# Tuning an antibody interface against MecI

An arginine on a helix of MecI, the methicillin resistance regulatory protein from Bacteroidota, lay at the heart of the site, contacted by both chains of an antibody Fv. All effects on binding described here came from a model that predicts structures, so structures and outcomes alike were computed rather than measured.

Target sequence: MYLCAINISCMEKLTAKEEEVLGLFWKKGPLYVREIVELYEDPKPHFNTISTIVRALEEKGYVGHTPKGKSYQYYAIVAEEDMGKKSLSSIVGRYFKNSYLRVVSSLVEDGNIPVEDLRKLLDEVEKSHNNKTD

Starting Fv: VH: QITLKESGPTLVKPTQTLTLTCSFSGFSLETDEVDVGWIRQPPGKALEWLALIMFTGFKRHTTSLKTRLTISKDTSKNQVVLTMTNMDPVDTATYYCARDGELGSDDSITFDIWGQGTTVTVSS VL: ELVLTQPPSVSAAPGQKVTISCSGSSSDFAQLDVSWYQQLPGTAPKLLIYDNDERASGIPDRFSGSKSGTSATLGITGLQTGDEADYYCGTTDHTGTAVVFGGGTELTVL

The predicted pose of the binder on its target:
């Protein structure tokens, strides 16, 4: 049995609505369900609809809560950066045959990454690893 | 014992701004996680909800009066303040503050404790 | 926008039972919880019932609430002359942030 607490890539997938609501926590910080309802454009969603989504996020381990009176204040456990890494991994798997090097090659060919910047990055990484082995 | 008490002017002239204060004892706006609402009642008529301020600072106003109402709280003074602009004789009413405490579910507002009310007459 | 409708008045003799209805104008009301408030003459409202059927602290069990579909009911048994009051139903809208009251029902104990 693997511990998934530190590796987001083995966490359960989110629906589009769950991802949308999770993004609100990254943008606004801790929120109550009533506050999430009010962030939406008219017509406002029902409280119970949003509550169901937030509880699903909690069950899947993406948010936690603090009890506050008769309500719960929810907050993101999973950082936006870590979700970005998971999304990138999914794209790499689907469209680049699980090869991050194919992604880098494509970006270099398109001119989005200058070759000189790659050389600088590689030098920095090699220096860091070589210093640790000494 | 928990009590709420409304205070403010009992007579205002048309076009003036009404400011009402709700003062609390027996609980703390700073540490207790309760919401506070304002409700009014014209003489011989039904209750009309005006505004709510949640313990988080979130505010909601009745749609028909939202441009005229401001609700705020001062947790250091243990008070909630309602301001209503451009008063008119039809706004003559008894004004109540009330607490939405721990009773009910998190999707419901349940006014479990009410102030005694303050009567405001709007007349030239 | 949600409107709650109550009968303007009801009456019954001491010792009898009375019911007061509260009907919502929107199908959303079927999913909303109802509270009931008693307003004795010259006094502030007092919470009787919350969450459709839960009695507030200190409220005797001769007061009861129920809800089915878009209709809620307050029941009062063993009527006393001290029960003469106005009774209001209230609910919170589907956003969880706005309150609606019914028009109130005047109870007379004859």
């Amino acid at each position: 049995m693997y511990l998934c607490a530190i590796n987001i890539s083995c966490m359960e997938k989110l629906t589009a609505k769950e991802e949308e609501v999770l993004g609100l926590f990254w943008k606004k910080g801790p929120l109550y369900v009533r506050e999430i309802v009010e962030l939406y454009e008219d017509p406002k969603p029902h409280f119970n609809t949003i509550s169901t989504i937030v509880r699903a996020l909690e069950e899947k381990g993406y948010v936690g809560h603090t009890p506050k009176g008769k309500s719960y204040q929810y907050y993101a456990i999973v950082a936006e950066e870590d979700m970005g890494k998971k999304s990138l991994s999914s794209i790499v798997g689907r469209y680049f045959k699980n090869s991050y090097l194919r992604v880098v090659s494509s970006l270099v060919e398109d001119g989005n990454i200058p070759v000189e910047d790659l050389r600088k990055l590689l030098d920095e990484v090699e220096k860091s690893h070589n210093n640790k082995t000494d | 014992q928990i009590t709420l008490k409304e205070s403010g002017p009992t007579l205002v002239k048309p076009t003036q701004t009404l400011t009402l204060t709700c003062s609390f004892s027996g609980f703390s706006l700073e540490t207790d996680e309760v919401d506070v609402g304002w409700i009014r009642q014209p003489p011989g008529k039904a209750l009309e909800w005006l505004a709510l301020i949640m313990f988080t600072g979130f505010k909601r106003h009745t749609t028909s009066l939202k441009t005229r109402l401001t609700i705020s709280k001062d947790t250091s003074k243990n008070q909630v303040v309602l301001t209503m602009t451009n008063m008119d004789p039809v706004d003559t009413a008894t004004y109540y503050c009330a607490r939405d405490g721990e009773l009910g579910s998190d999707d419901s507002i349940t006014f479990d404790i009410w102030g005694q009310g303050t009567t405001v007459t709007v007349s030239s | 926008e949600l409107v709650l409708t109550q009968p303007p008045s009801v009456s019954a003799a001491p010792g009898q039972k009375v019911t007061i209805s509260c009907s919502g104008s929107s199908s959303d009301f079927a999913q909303l919880d109802v509270s009931w408030y008693q307003q004795l003459p010259g006094t502030a409202p007092k919470l009787l019932i919350y969450d459709n059927d839960e009695r507030a602290s200190g409220i005797p069990d001769r007061f009861s609430g129920s809800k089915s579909g878009t209709s809620a009911t307050l029941g009062i048994t063993g009527l006393q002359t001290g029960d003469e009051a106005d009774y209001y139903c209230g609910t919170t809208d589907h956003t969880g942030t706005a309150v609606v009251f019914g028009g109130g029902t005047e109870l007379t104990v004859l």

Residues were numbered sequentially along each chain, not by an antibody scheme. Each round made one substitution in the template, the best design up to that point.

## Round 1: Light-chain H94->G

In CDR-L3, light-chain H94 rested against target H46 and hydrogen-bonded to the backbones of target K44 and F47. Replacing it with glycine was predicted to diminish binding sharply, and the template was kept. No reliable pose emerged, so new contacts could not be assigned. Losing the ring and loosening the backbone may both have mattered.

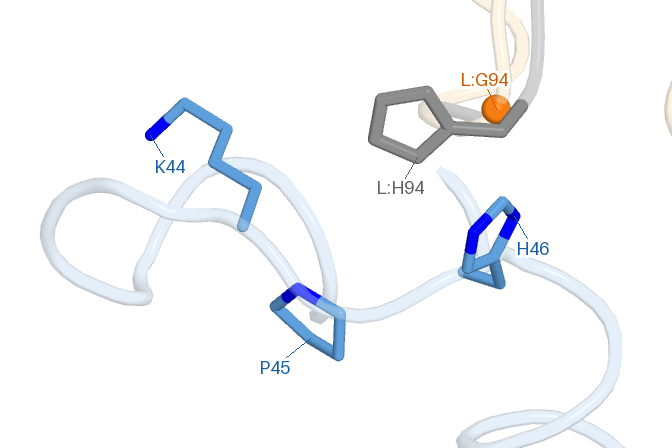
Light-chain H94->G, with the old side chain in gray, the new residue in orange and target K44, P45 and H46 in blue. Each close-up shows one of several predicted models, with close polar atoms joined by dashes; the text counts only contacts that most of the models share.

## Round 2: Light-chain T95->S

Next door, light-chain T95 packed against target V37 and K44. Serine, just one methyl group smaller, was expected to reduce affinity greatly, so threonine stayed. The complex again could not be modelled with confidence. The methyl group plausibly supplied important nonpolar contact.

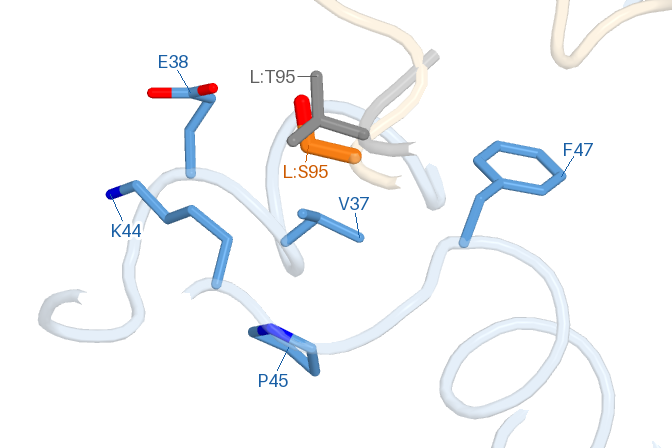
Light-chain T95->S beside target V37, E38, K44 and F47.

## Round 3: Heavy-chain D35->W

Heavy-chain D35, in CDR-H1, formed a salt bridge with the central arginine, target R34. Tryptophan left predicted binding about the same and was not adopted. Its ring lay against R34, while heavy-chain S108 lost a backbone hydrogen bond to that arginine. Aromatic packing may have roughly repaid the lost polar interactions.

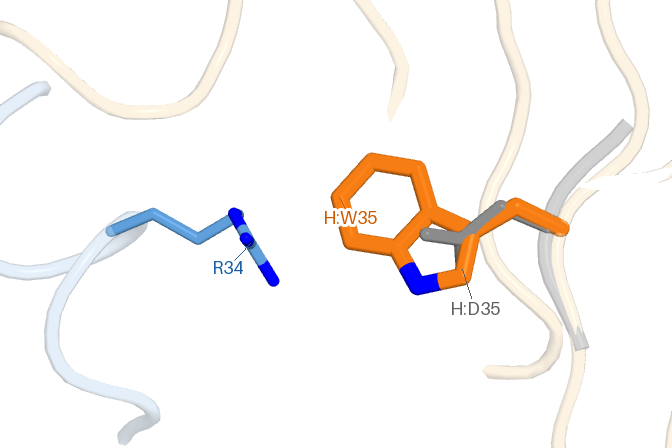
Heavy-chain D35->W next to target R34.

## Round 4: Heavy-chain T56->W

In CDR-H2, heavy-chain T56 touched target Y32 and hydrogen-bonded to target E35. Tryptophan was predicted to boost binding, and this variant became the template. The indole packed against both Y32 and R34 of the target. Elsewhere, heavy-chain D106 gained a salt bridge to target R55, while heavy-chain D35 lost its bridge to R34. Broader packing probably outweighed the lost bonds.

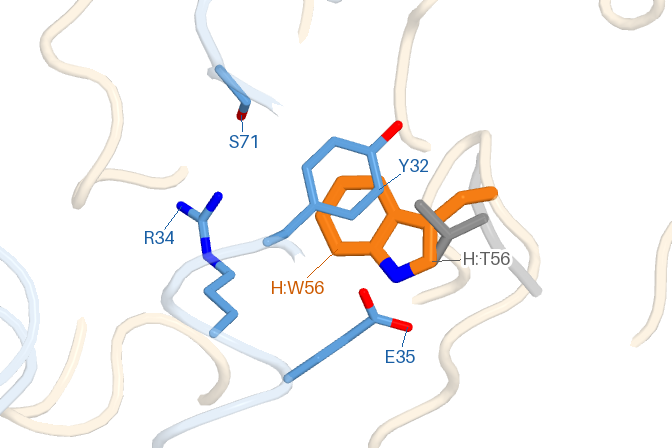
Heavy-chain T56->W among target Y32, R34, E35 and S71.

## Round 5: Heavy-chain W56->N

The new heavy-chain W56, spanning target Y32 and R34, was changed to asparagine. This was expected to reduce affinity severely and was rejected. Asparagine kept the Y32 contact and restored the hydrogen bond to target E35, but no longer reached R34. That bond was apparently a poor replacement for a large ring.

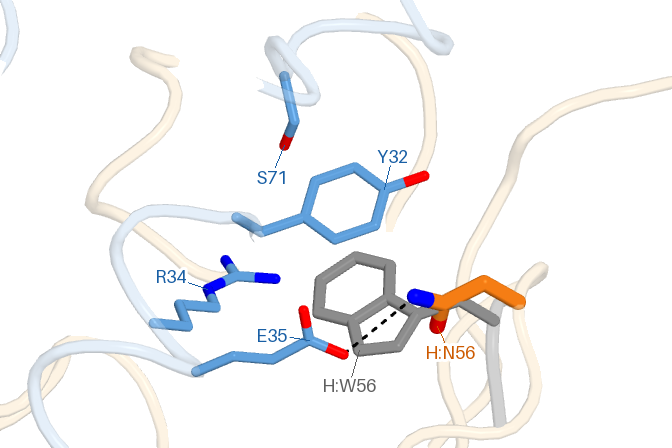
Heavy-chain W56->N with target Y32, R34, E35 and S71.

## Round 6: Heavy-chain W56->H

Histidine put a smaller ring where heavy-chain W56 met target Y32 and R34. The substitution was predicted to diminish binding, leaving tryptophan in place. Histidine touched target Y32 and E35 but missed R34. Of the four residues compared here, only tryptophan packed against the arginine, which may explain its advantage.

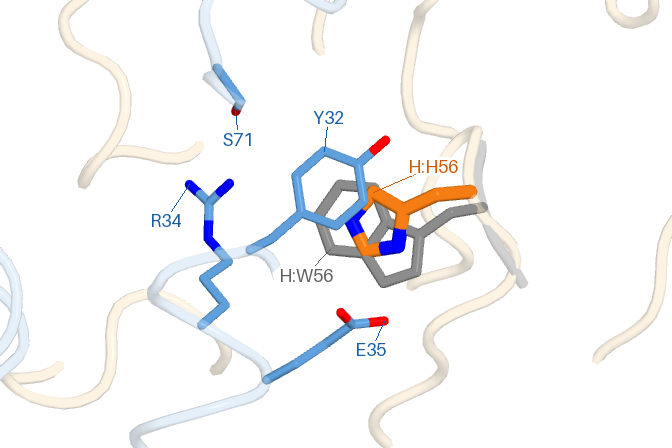
Heavy-chain W56->H near target Y32, R34, E35 and S71.

## Round 7: Heavy-chain D106->E

Heavy-chain D106, in CDR-H3, touched target F47, formed a salt bridge with R55 and hydrogen-bonded through its backbone to R34. Glutamate was expected to enhance affinity and was carried forward. It gave up the salt bridge but kept the other contacts, adding packing against target S71 and a hydrogen bond to the backbone of target Y72. The extra methylene probably provided the necessary reach.

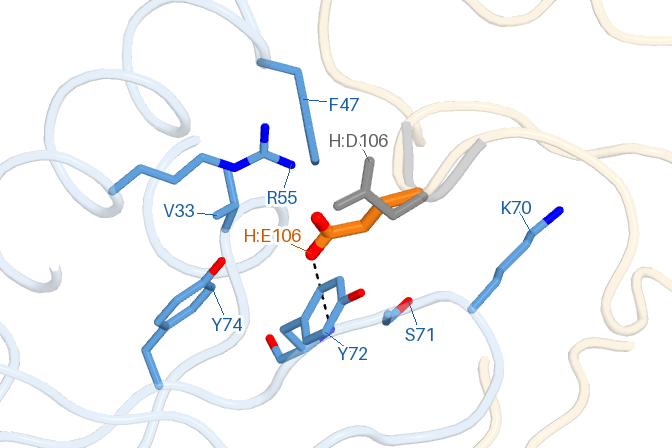
Heavy-chain D106->E amid target F47, R55, S71 and Y72.

## Round 8: Heavy-chain G104->V

In the same loop, heavy-chain G104 only grazed target K70. Valine was predicted to diminish binding greatly, so glycine was retained. Valine made no more contact than glycine, and heavy-chain L103, E106 and S108 lost hydrogen bonds to target K70, Y72 and R34, respectively. Glycine likely permitted a loop shape that a branched residue disturbed.

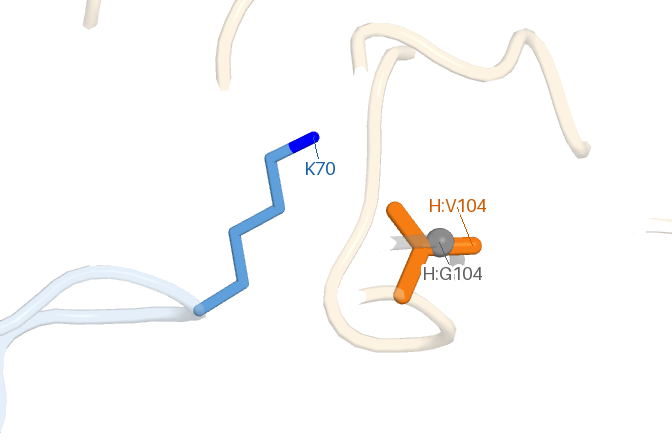
Heavy-chain G104->V beside target K70.

## Round 9: Heavy-chain S108->Y

The backbone of heavy-chain S108, also in CDR-H3, hydrogen-bonded to target R34 and K70. A tyrosine here was expected to reduce affinity and was set aside. Only the K70 bond survived, suggesting that the bulky ring shifted the loop, although the R34 bond had been lost without net cost in round 3.

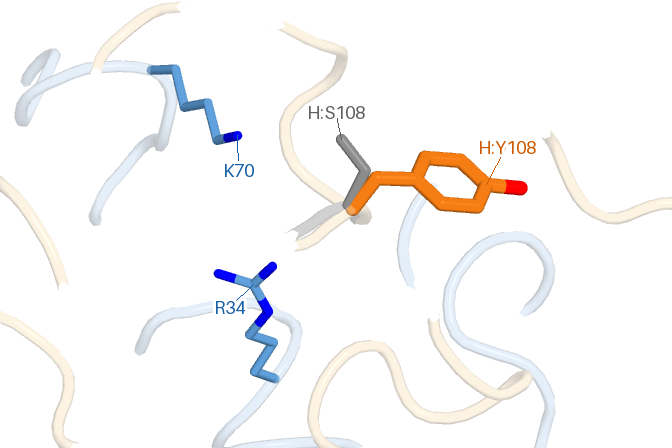
Heavy-chain S108->Y with target R34 and K70.

## Round 10: Heavy-chain E106->M

Heavy-chain E106 lay against target F47 and S71 and hydrogen-bonded to R34 and Y72. Methionine, similarly long but uncharged, was predicted to diminish binding, and the template stood. It kept the R34 and S71 contacts, but left F47 and packed against Y72 without a hydrogen bond. Length alone seemed insufficient without the carboxylate.

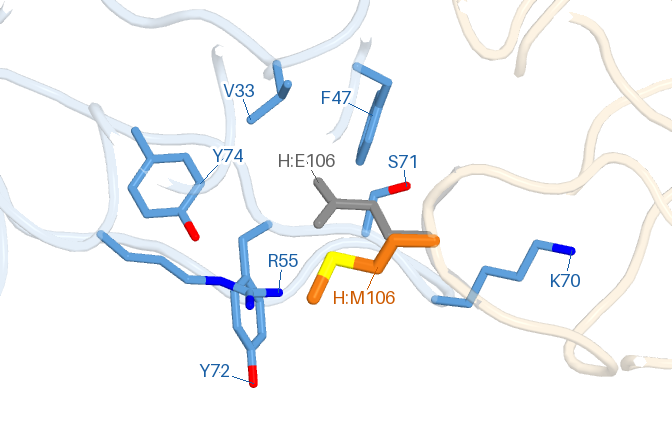
Heavy-chain E106->M among target F47, S71 and Y72.

## Round 11: Heavy-chain F58->M

Back in CDR-H2, heavy-chain F58 leaned on target E38. Exchanging it for methionine was predicted to boost binding, giving a new template. Methionine touched both E35 and E38 of the target, and heavy-chain F55 gained contact with target S71, although heavy-chain E33, E106 and S108 lost hydrogen bonds. A flexible side chain may have followed the helix surface better than a rigid ring.

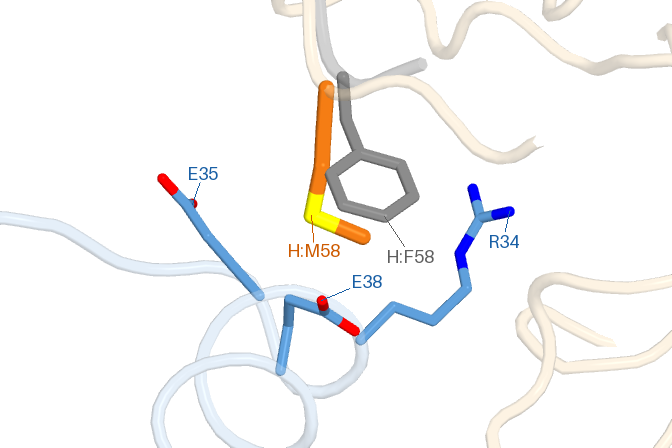
Heavy-chain F58->M alongside target R34, E35 and E38.

## Round 12: Heavy-chain F55->N

Nearby, heavy-chain F55 nestled against target Y32, K68 and S71. Asparagine was expected to reduce affinity and was not kept. It merely brushed Y32 and K68, and new contacts from heavy-chain W56 and E106 did not compensate. The target's tyrosine ring and lysine stem probably needed a broad nonpolar partner.

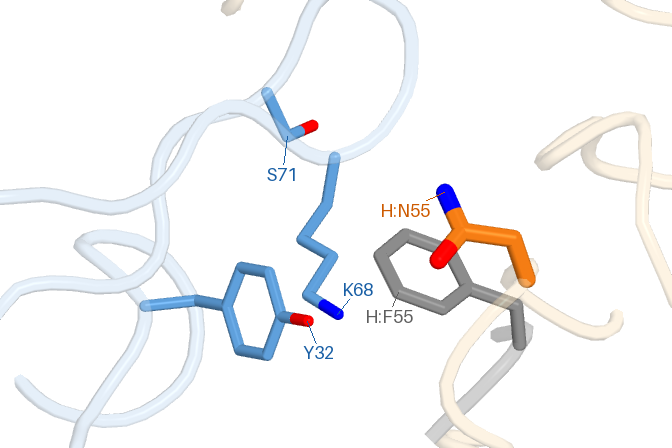
Heavy-chain F55->N near target Y32, K68 and S71.

## Round 13: Heavy-chain D100->F

Heavy-chain D100, in CDR-H3, made a salt bridge with target K70. Phenylalanine was predicted to diminish binding steeply, so aspartate remained. The ring found no stable target contact, and heavy-chain D35 and W56 lost their interactions with target R34. The likely cost was a broken charge pair compounded by disruption around the arginine.

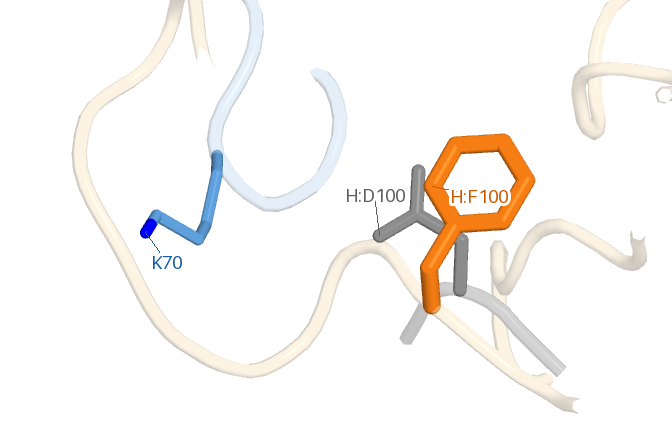
Heavy-chain D100->F next to target K70.

## Round 14: Heavy-chain E33->F

In CDR-H1, heavy-chain E33 packed against target K68, though their initial salt bridge was absent from this template. Phenylalanine was expected to leave affinity essentially unchanged, and the template was retained. The ring touched target K68 and G69, while light-chain G96 lost its backbone hydrogen bond to target R34. Gain and loss may have cancelled.

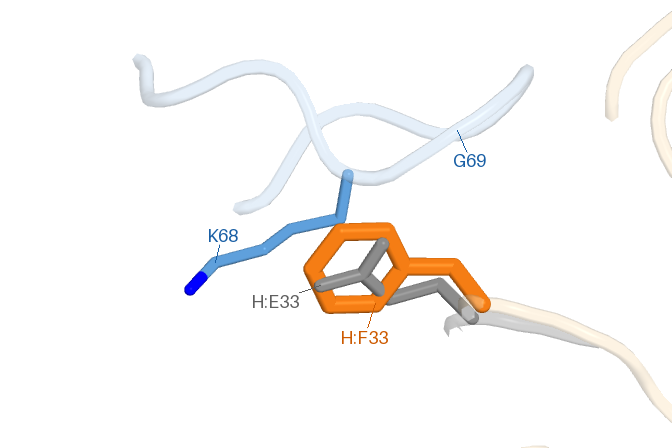
Heavy-chain E33->F beside target K68 and G69.

## Round 15: Heavy-chain D107->T

Heavy-chain D107, in CDR-H3, sat against target F47. The change to threonine was predicted to diminish binding and was dropped. Threonine still touched F47; elsewhere, hydrogen bonds were gained and heavy-chain F55 parted from target S71. These contacts did not clearly explain the result.

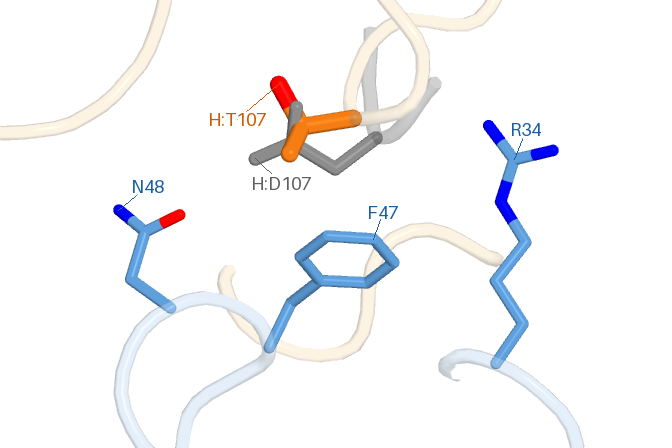
Heavy-chain D107->T with target R34, F47 and N48.

## Round 16: Heavy-chain E33->L

Leucine replaced heavy-chain E33 at its contact with target K68. Predicted binding hardly moved, so glutamate stayed. Like phenylalanine, leucine touched target K68 and G69. The similar showing of acidic, aromatic and aliphatic residues suggested that charge was dispensable here.

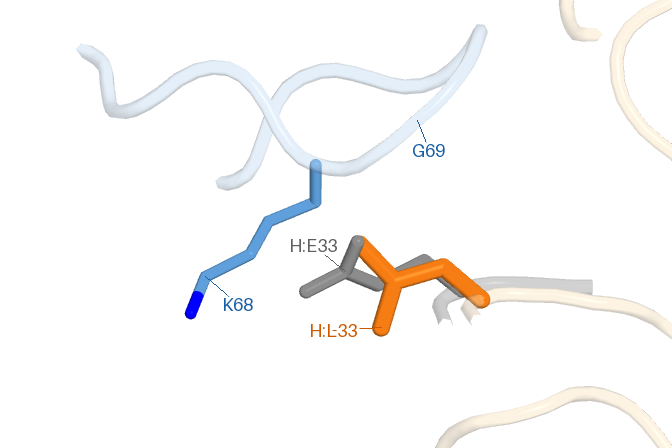
Heavy-chain E33->L near target K68 and G69.

## Round 17: Heavy-chain E106->R

Arginine reversed the charge of heavy-chain E106, which in this template packed against target F47 and S71. The substitution was expected to reduce affinity, and glutamate was kept. Arginine touched target K70, S71 and Y72, but left F47 and brought its positive charge close to target R55. Repulsion probably contributed to the decline.

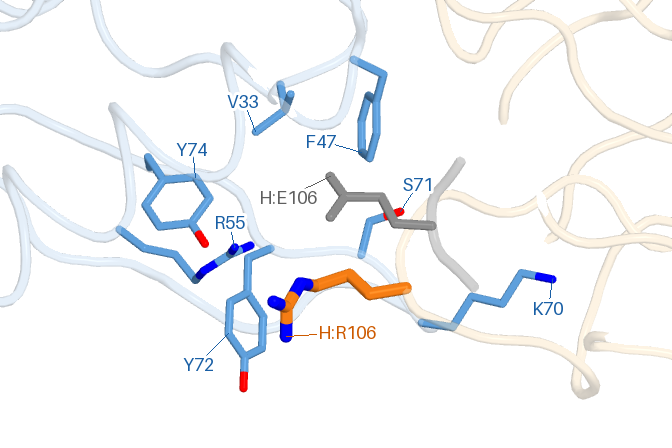
Heavy-chain E106->R amid target F47, R55, K70, S71 and Y72.

## What the predictions favored

The best design combined heavy-chain T56->W + F58->M + D106->E. Together these substitutions were predicted to boost binding greatly over the start, with a confidently modelled interface.

Final Fv: VH: QITLKESGPTLVKPTQTLTLTCSFSGFSLETDEVDVGWIRQPPGKALEWLALIMFWGMKRHTTSLKTRLTISKDTSKNQVVLTMTNMDPVDTATYYCARDGELGSEDSITFDIWGQGTTVTVSS VL: ELVLTQPPSVSAAPGQKVTISCSGSSSDFAQLDVSWYQQLPGTAPKLLIYDNDERASGIPDRFSGSKSGTSATLGITGLQTGDEADYYCGTTDHTGTAVVFGGGTELTVL

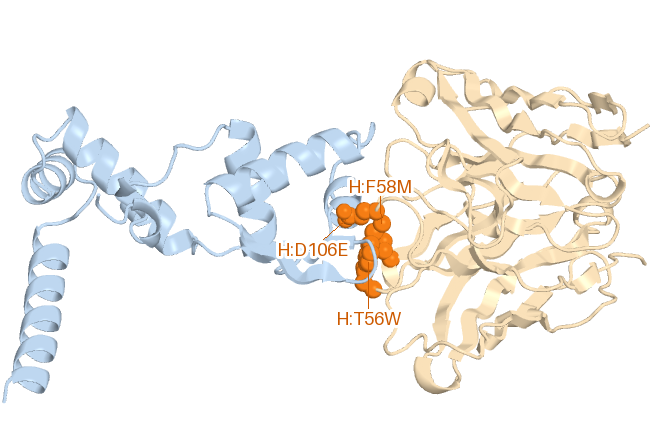
The final complex, with the target in pale blue, the Fv in pale orange and side chains that differ from the start as orange spheres.

Around target Y32 and the helix bearing R34, E35 and E38, the predictions favored broad packing: aromatic rings at heavy-chain 55 and 56, with tryptophan best at 56, and flexible methionine at heavy-chain 58. They favored acids at heavy-chain 100, paired with target K70, and at heavy-chain 106 and 107, beside target F47, with the longer glutamate preferred at 106. Heavy-chain R60 formed a salt bridge with target E38 but was never varied.

On the light chain, the modelled interface depended on histidine at 94 and threonine at 95, against target V37 and the stretch from K44 to F47. Heavy-chain 33 and 35 were more forgiving, tolerating the hydrophobic residues tried.

The predictions argued against trimming those light-chain side chains, placing small polar residues at heavy-chain 55 or 56, removing or reversing the CDR-H3 charges at 100, 106 and 107, and adding bulk at heavy-chain G104 or S108, where small residues appeared to let the loop's backbone meet the target.